# Minibinder variants against RghR

A phenylalanine on one helix of the target, the clostridial HTH-type transcriptional repressor RghR, lay against a cluster of nonpolar side chains on a 92-residue minibinder. All structures and outcomes described here were predicted by computation, and none was measured.

Target sequence: MASIGQIIREYREKHGLSLREFAQKAGLSHAYIDKLENGFDPVTKKPVTPTLRTIELLAQAMEMTPEEIMSAAGYISNSSKKEKQHDEATRLFARLSGLTPEGREKVLRELEWIEELERKRFLERKKKQNQEKN

Starting binder: GEEVIIIVRRDEDGNVTVFVLVVRERDGVMTLLAPSSVTIPADADPNTDRGERVAFARYVDENGNTISLFVLVRLREDGNVTTTIKQRVKPP

Computed backbone of the complex, before any changes:
């Protein structure tokens, strides 16, 4: 869920700003602020995730640092609120921490090769889907 | 010192998760300082905001500085994911 939208809405309400007034303050489009507050794009029905540039503009408009926004919005790595991804990162670390430096380098290189293979497989599946109507 | 390890994983649906591990190794002992991750959905458009994500990590280095890492993760048209690390340092 886009907790960045809650931060924006709370700021606007606290300061008596309309959506449009806040958008002007941040230098962002009214429509984009609306998408951020709702947490998804109503056309695509997909979540809306701000870029770093957008986060920096929001930070300036709300007199916060980008770090403060990221921490408050739950886009952070140290949040226990994202326990599933944090657990996987911790398990990856545990596997690496038991290795020699040489073993760790080899495993990381193998993981890079595996990702390249998985990328190629995904692209081939996507290519076939695009061609099935013939 | 500290090191940033980036691990990229793709699931069966094509979603890509980038794991950021901030580690400190001293005398053969690794310590995990700050884990972070971000996922780019399989249907992300590489030419729009949806193709870019930011993983954030914050830790204190051996000199007492607070380090804020912004790991920019961008989906490219060939399906590759690229990362760029930006950091901000706050002295003690």
């Amino acid at each position: 869920m886009a907790s960045i939208g809650q931060i924006i809405r709370e700021y606007r309400e606290k300061h008596g700003l309309s959506l449009r007034e806040f958008a002007q303050k941040a230098g962002l489009s009214h429509a984009y602020i609306d998408k951020l507050e709702n947490g998804f794009d109503p056309v695509t029905k997909k979540p809306v995730t701000p870029t770093l540039r957008t986060i920096e503009l929001l930070a300036q408009a709300m007199e916060m640092t980008p770090e403060e926004i990221m921490s408050a919005a739950g886009y952070i790595s140290n949040s226990s609120k994202k326990e599933k991804q944090h657990d996987e990162a911790t398990r990856l670390f545990a596997r690496l921490s038991g290795l020699t430096p040489e073993g760790r380098e080899k495993v990381l290189r193998e993981l890079e090769w595996i990702e390249e293979l998985e990328r190629k497989r995904f692209l081939e599946r996507k290519k076939k889907q695009n061609q099935e109507k013939n | 010192g500290e090191e940033v390890i980036i691990i990229v994983r793709r699931d069966e649906d094509g979603n890509v998760t980038v794991f950021v591990l901030v580690v400190r190794e001293r005398d053969g002992v690794m310590t995990l300082l700050a884990p972070s991750s971000v996922t780019i959905p399989a249907d992300a458009d590489p030419n729009t905001d949806r193709g870019e994500r930011v993983a954030f990590a914050r830790y204190v280095d051996e000199n007492g500085n607070t380090i804020s890492l912004f790991v920019l993760v961008r989906l490219r048209e060939d399906g590759n994911v690229t990362t760029t690390i930006k950091q901000r340092v706050k002295p003690p």

Binder strands 1 to 3 covered that residue, target Phe93, and the surrounding helical surface, while strands 4 and 5 met a second patch around target Leu52. Each variant introduced binder mutations into the incumbent, the best design so far, and was compared with it. Mutations were carried forward only when a variant became the incumbent.

## 1. p.Phe19Asn and p.Glu25Asp

On strand 2, Phe19 rested on target Glu88, Ala89 and Leu92, and Glu25 formed a salt bridge with target Arg104. Predicted binding was essentially unchanged. Asn19 kept those neighbors and hydrogen-bonded to Glu88 and the Ala89 backbone, while Asp25 preserved the bridge. Lost hydrogen bonds to target Gln85 may have offset any gain.

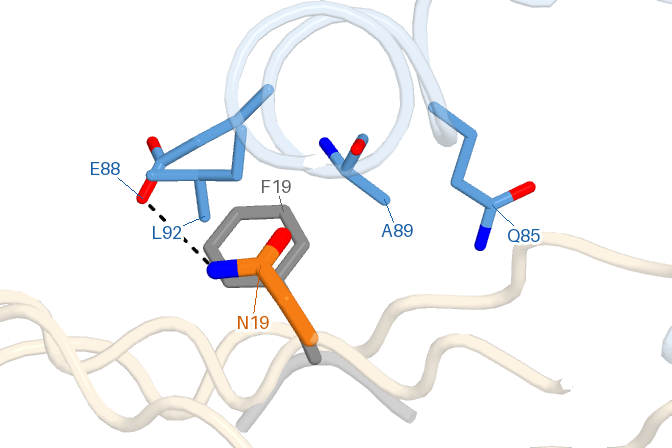
p.Phe19Asn beside target Glu88, Ala89 and Leu92, with the old side chain gray, the new one orange and target residues blue. These views use one predicted model apiece and draw its polar contacts as dashes; the text goes by what most predictions agree on, which may be fewer bonds.

## 2. p.Met30Pro and p.Arg58Leu

Met30 on strand 3 lay against target Phe93, Ser97 and Arg104; Arg58 on strand 4 hydrogen-bonded to target Ser71. The variant was predicted to bind worse and could not be placed reliably. Proline lacks a backbone amide hydrogen and may have disturbed the strand, though neither mutation was isolated.

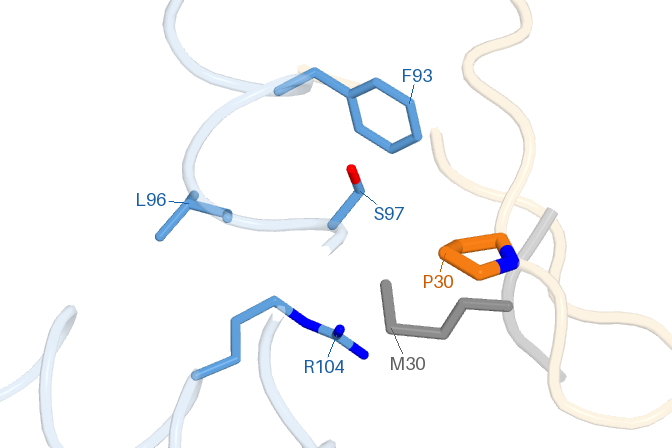
p.Met30Pro with target Phe93, Ser97 and Arg104.

## 3. p.Ile5Asn and p.Phe19Lys

Ile5 on strand 1 touched target Leu108, and Phe19 covered target Glu88, Ala89 and Leu92. The pair was computed to be unfavorable. No dependable bound structure emerged, but lost nonpolar contact at position 5 or a poorly accommodated lysine could have been responsible.

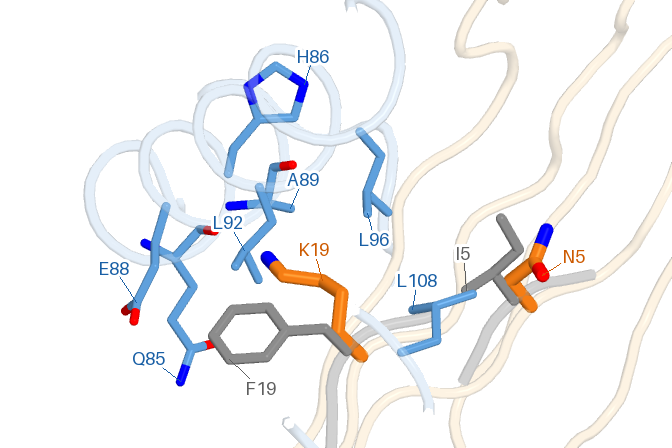
p.Ile5Asn and p.Phe19Lys, overlaid on the earlier design's pose, with target Glu88, Leu92 and Leu108.

## 4. p.Val8Arg and p.Leu21Glu

Val8 on strand 1 contacted target Glu115, and Leu21 on strand 2 met target Ala89 and Phe93. The modelled interface held about level. Arg8 formed salt bridges with target Glu112 and Glu115, whereas Glu21 retained only Phe93 and nearby packing shifted. A gain and a loss may have cancelled.

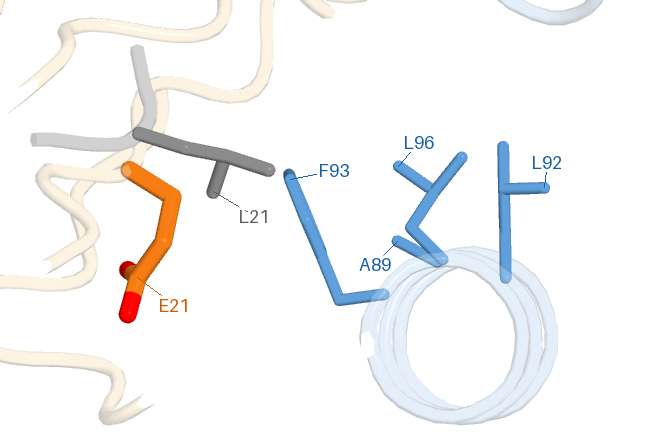
p.Leu21Glu with target Ala89, Leu92 and Phe93.

## 5. p.Glu12Val and p.Phe19Gln

Loop residue Glu12 grazed target Arg125, while Phe19 sat on target Glu88, Ala89 and Leu92. Together the mutations were predicted to weaken binding, and the binder's placement was uncertain. Glutamine may have been too long to copy asparagine's hydrogen bonds, but the loop mutation could also have contributed.

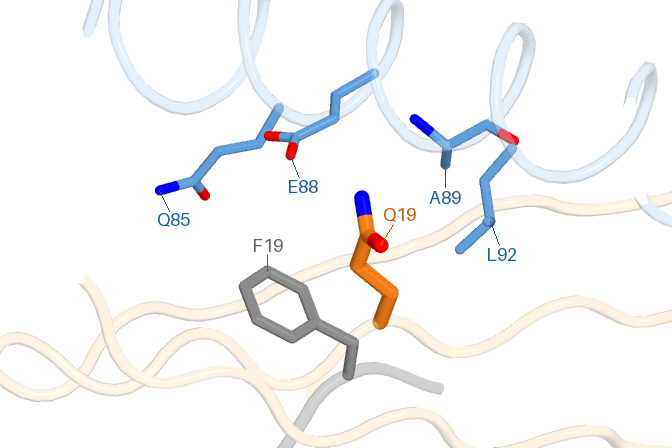
p.Phe19Gln with target Glu88, Ala89 and Leu92.

## 6. p.Leu21Tyr

Leu21 nestled against target Ala89 and Phe93. With tyrosine there, the modelled interface deteriorated. No reliable contacts could be assigned; the larger, rigid ring plausibly fitted poorly beside Phe93.

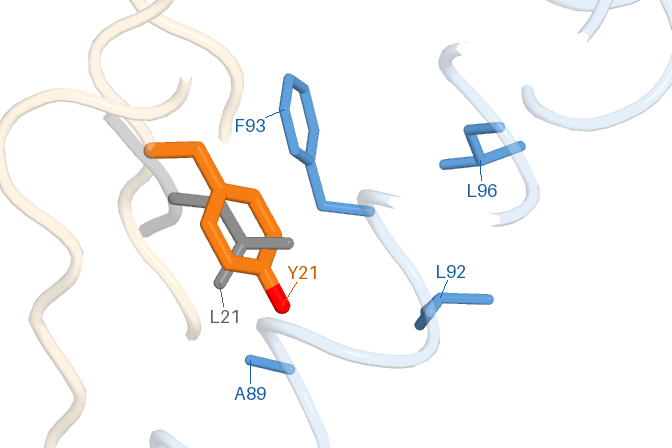
p.Leu21Tyr with target Ala89, Leu92 and Phe93.

## 7. p.Arg10Lys and p.Arg58Ser

Arg10 on strand 1 formed a salt bridge with target Glu115 and leaned on Glu118 and Arg119; binder Arg58 bonded to target Ser71. This variant was predicted to bind worse, with no trustworthy arrangement of the complex. Lysine kept the charge but lacked arginine's broad hydrogen-bonding group, a possible cause that could not be separated from the serine's effect.

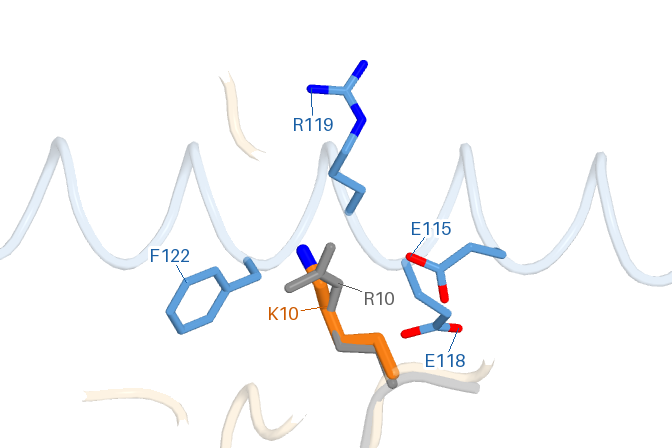
p.Arg10Lys, overlaid on the earlier design's pose, with target Glu115, Glu118 and Arg119.

## 8. p.Asn80Arg

Asn80 on strand 6 touched and hydrogen-bonded to target Arg119. The mutation was predicted to strengthen binding, and the variant became the incumbent. Arg80 still lay along Arg119 and reached target Glu116, forming a salt bridge that probably outweighed the nearby like charge.

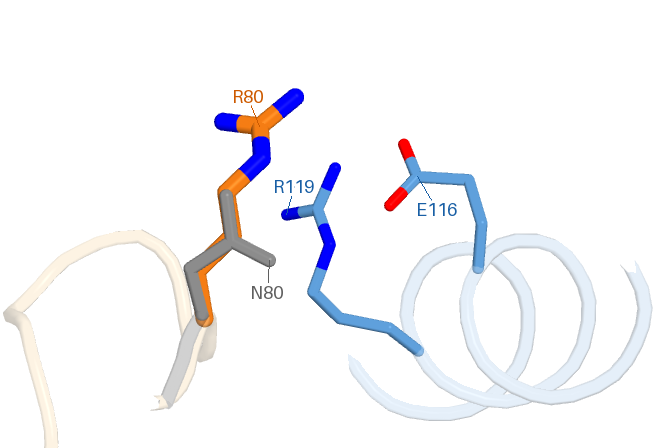
p.Asn80Arg with target Glu116 and Arg119, the old binder overlaid on the new pose.

## 9. p.Val8Arg

Val8, resting on target Glu115, was now mutated alone. The change was computed to be favorable and was kept. Arg8 only brushed target Leu111 and Glu115, so direct contacts did not explain the gain, although attraction to this acidic stretch was plausible.

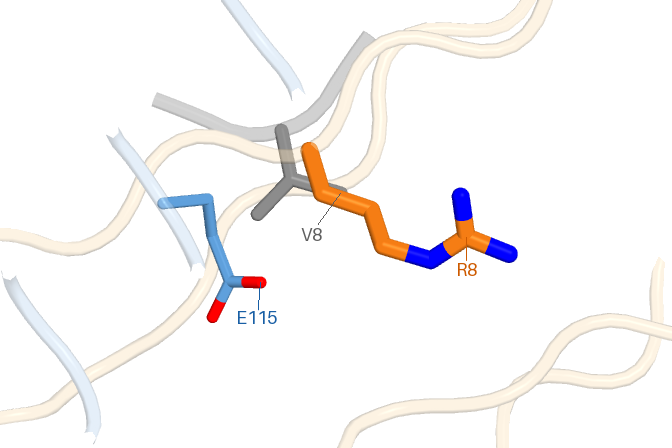
p.Val8Arg with target Glu115.

## 10. p.Pro41Glu

Loop residue Pro41 made glancing contact with target Lys46. The mutation left predicted binding much the same. Glu41 remained equally peripheral and formed no salt bridge, which probably explained the lack of benefit from its complementary charge.

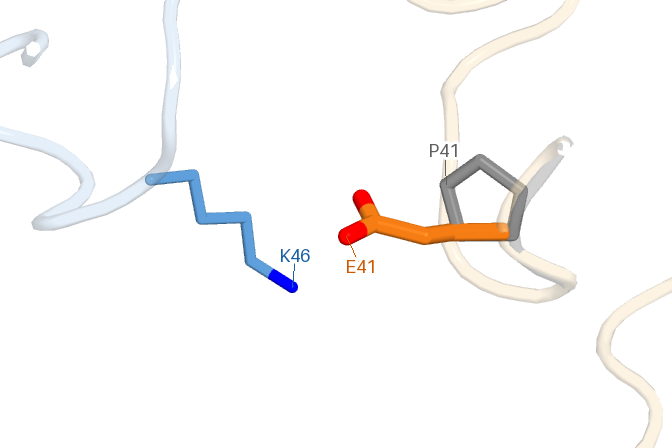
p.Pro41Glu with target Lys46.

## 11. p.Met30Lys

Met30 spanned target Phe93, Ser97 and Arg104. The modelled interface deteriorated sharply. Lys30 still touched Phe93 and bonded to the Ser97 backbone, but placed a positive charge beside Arg104, whose salt bridge switched from binder Glu25 to Glu3. Repulsion and partial burial of the charge were likely costs.

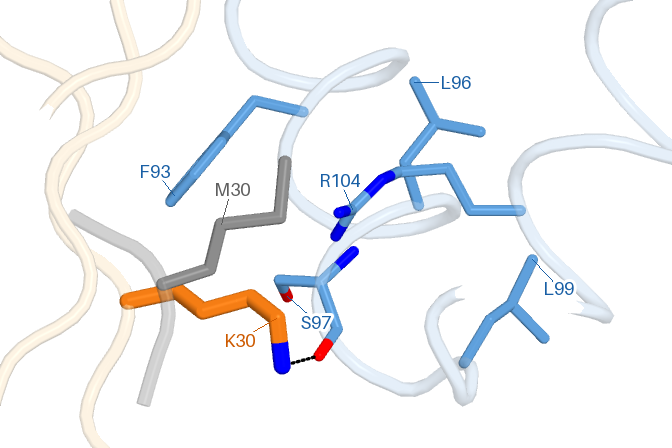
p.Met30Lys with target Phe93, Ser97 and Arg104.

## 12. p.Leu21Phe and p.Met30Arg

Leu21 and Met30 shared target Phe93, the former also touching Ala89 and the latter Ser97 and Arg104. The variant was predicted to bind far worse. Phe21 met target Ala89, Leu92 and Phe93; Arg30 left Phe93, bonded to the target backbone at Ser97 and Leu99, and sat near Arg104. The parallel with variant 11 suggested that the charge was harmful, without clearing Phe21.

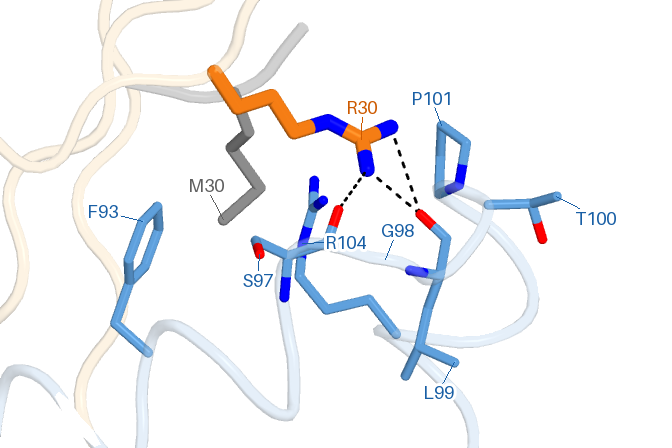
p.Met30Arg with target Phe93, Ser97, Leu99 and Arg104.

## 13. p.Asp43Leu and p.Arg58Leu

Loop residue Asp43 paired with target Lys46, and Arg58 bonded to target Ser71. The combination was computed to be roughly neutral. Leu43 found no stable partner and Leu58 only skimmed Ser71. Both polar links therefore seemed dispensable, pointing toward proline as the problem in variant 2.

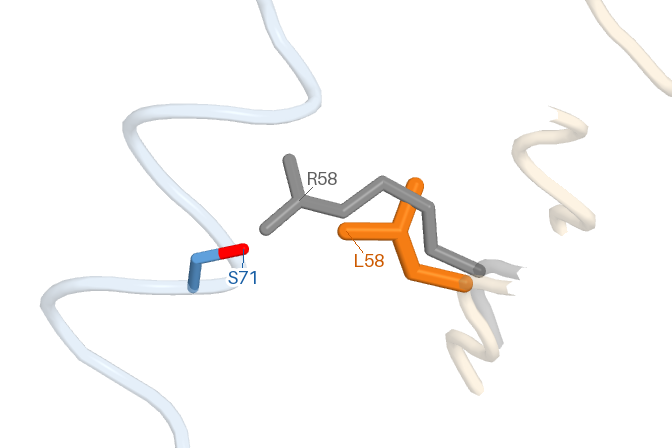
p.Arg58Leu with target Ser71.

## 14. p.Arg50Asp

Arg50, in a loop, sat near the similarly charged target Lys35. The variant was predicted to bind better and replaced the incumbent. Asp50 formed a salt bridge with target Lys46, which also gained a backbone hydrogen bond from binder Asp43. Reversing the charge apparently exchanged repulsion for attraction.

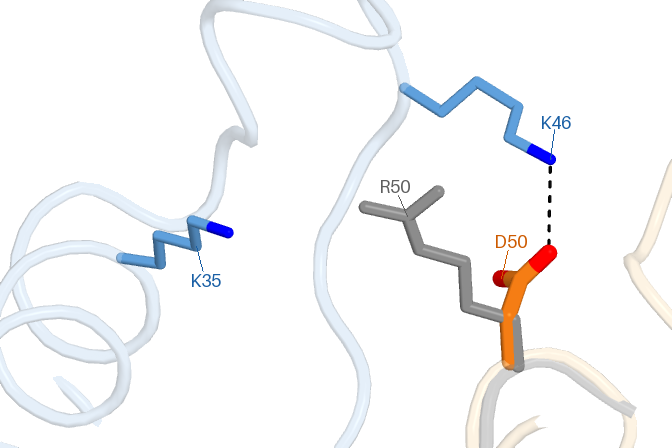
p.Arg50Asp with target Lys35 and Lys46.

## 15. p.Phe56Tyr

Phe56 on strand 4 lay across target Glu67 and Met70. No appreciable change in binding was predicted. Tyr56 kept both contacts and reached target Ile76, suggesting that the ring did the work and the hydroxyl added little.

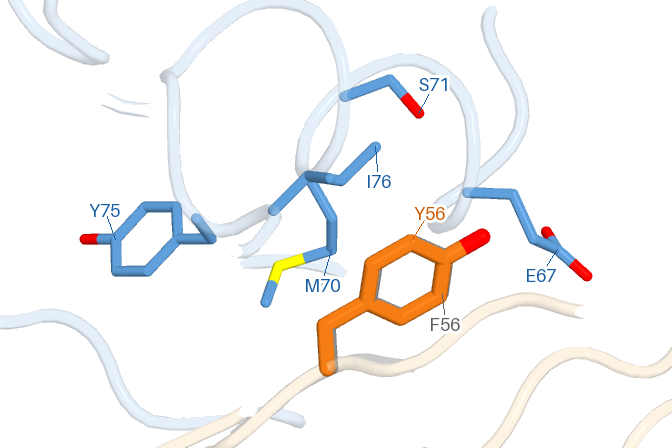
p.Phe56Tyr with target Glu67, Met70 and Ile76.

## 16. p.Phe19Asn and p.Arg58Gln

Phe19 still covered target Glu88, Ala89 and Leu92, and Arg58 still bonded to target Ser71. The modelled interface improved, and both mutations were kept. Asn19 again added hydrogen bonds to Glu88 and the Ala89 backbone without losing neighbors, while Gln58 grazed target Glu67 and Ser71. Those bonds may have helped, but they also appeared in the neutral variant 1, so neither mutation could take sole credit.

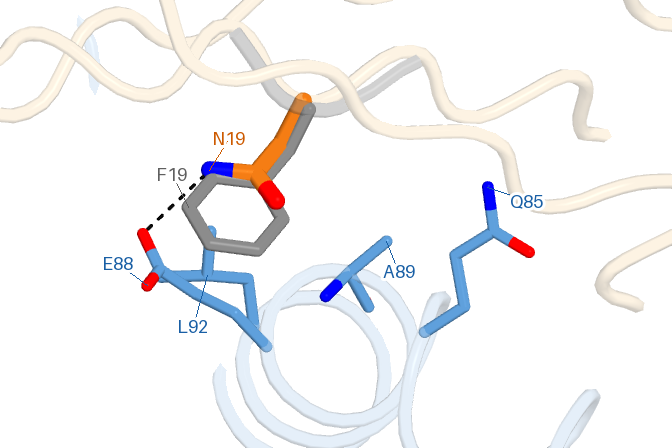
p.Phe19Asn with target Gln85, Glu88, Ala89 and Leu92.

## 17. p.Arg88Val

Arg88 on strand 6 lay against target Glu67 in a salt bridge. Predicted binding stayed about level. Val88 scarcely reached Glu67, but binder Val54 gained contact with target Thr51 and binder Gln58 bonded to target Ser71, perhaps compensating.

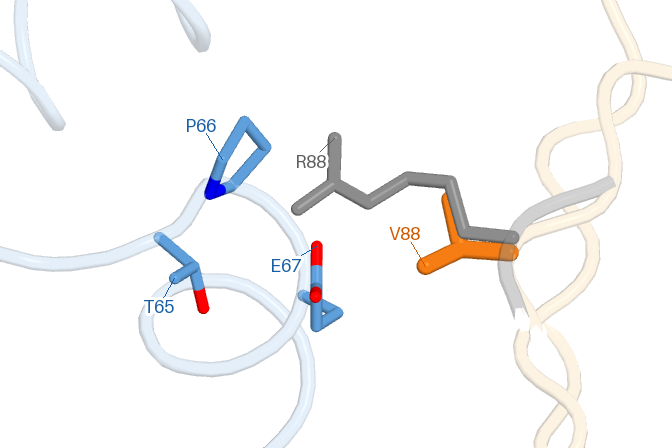
p.Arg88Val with target Thr65, Pro66 and Glu67.

## 18. p.Gly14Asn and p.Leu72Val

Gly14 on strand 2 hardly reached target Phe122, and Leu72 on strand 5 contacted target Leu52. The pair was predicted to strengthen binding and was carried forward. Asn14 settled against Phe122 as binder Ala42 lost that contact; Val72 retained Leu52, now also touched by binder Lys86. Either adjustment could have improved the fit.

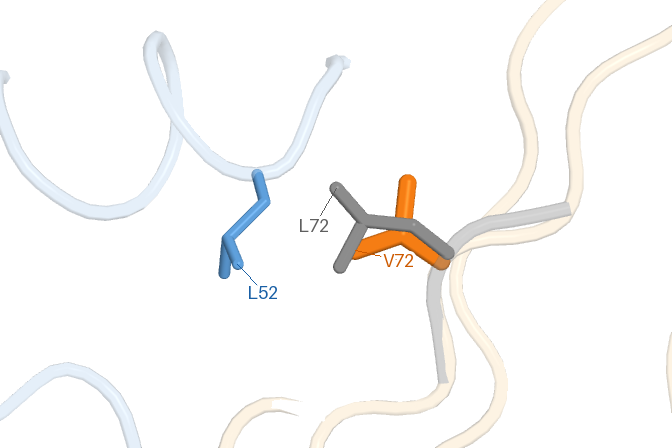
p.Leu72Val with target Leu52.

## 19. p.Asp50Gly and p.Phe70Ala

Asp50 paired with target Lys46, and Phe70 on strand 5 covered target Leu52, Pro66, Glu67 and Met70. The combination was computed to be strongly unfavorable. Gly50 had no lasting partner, Ala70 kept only Leu52, and neighboring contacts fell away. Losing the salt bridge, the large ring or both probably loosened this patch.

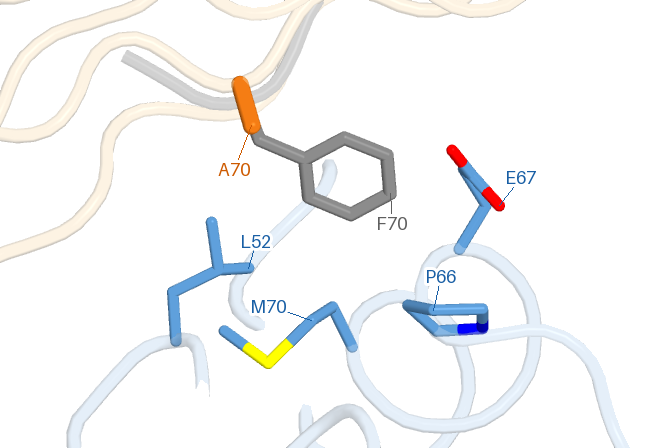
p.Phe70Ala with target Leu52, Pro66, Glu67 and Met70.

## What the predictions favored

Variant 18 was the best overall and was predicted to bind far better than the start, with a confidently modelled interface. It carried p.Val8Arg, p.Gly14Asn, p.Phe19Asn, p.Arg50Asp, p.Arg58Gln, p.Leu72Val and p.Asn80Arg.

Final binder: GEEVIIIRRRDEDNNVTVNVLVVRERDGVMTLLAPSSVTIPADADPNTDDGERVAFAQYVDENGNTISLFVVVRLREDGRVTTTIKQRVKPP

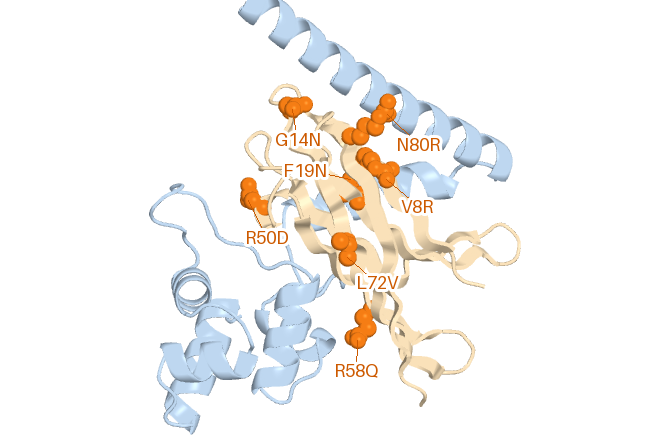
The final complex, with the target pale blue, the binder pale orange and side chains that differ from the start as orange spheres.

The predictions favored nonpolar cover over two target patches. Binder Leu21, Val23, Met30 and Leu32 surrounded target Phe93, with binder Ile5 and Ile7 on nearby Leu108. Binder Val54, Phe56, Phe70 and Val72 covered the target surface from Leu52 to Met70, where tyrosine also served at position 56.

Around these patches, the predictions favored complementary charge: arginine at binder positions 8, 10 and 80 near the acidic stretch around target Glu115, and aspartate at 50 facing target Lys46. Asparagine suited position 19, whereas positions 41, 43, 58 and 88 tolerated substitution.

The clearest things to avoid were positive charge at binder position 30 and tyrosine at 21. Paired mutations also cautioned, less conclusively, against proline at 30, lysine or glutamine at 19, and stripping the side chains from positions 50 and 70.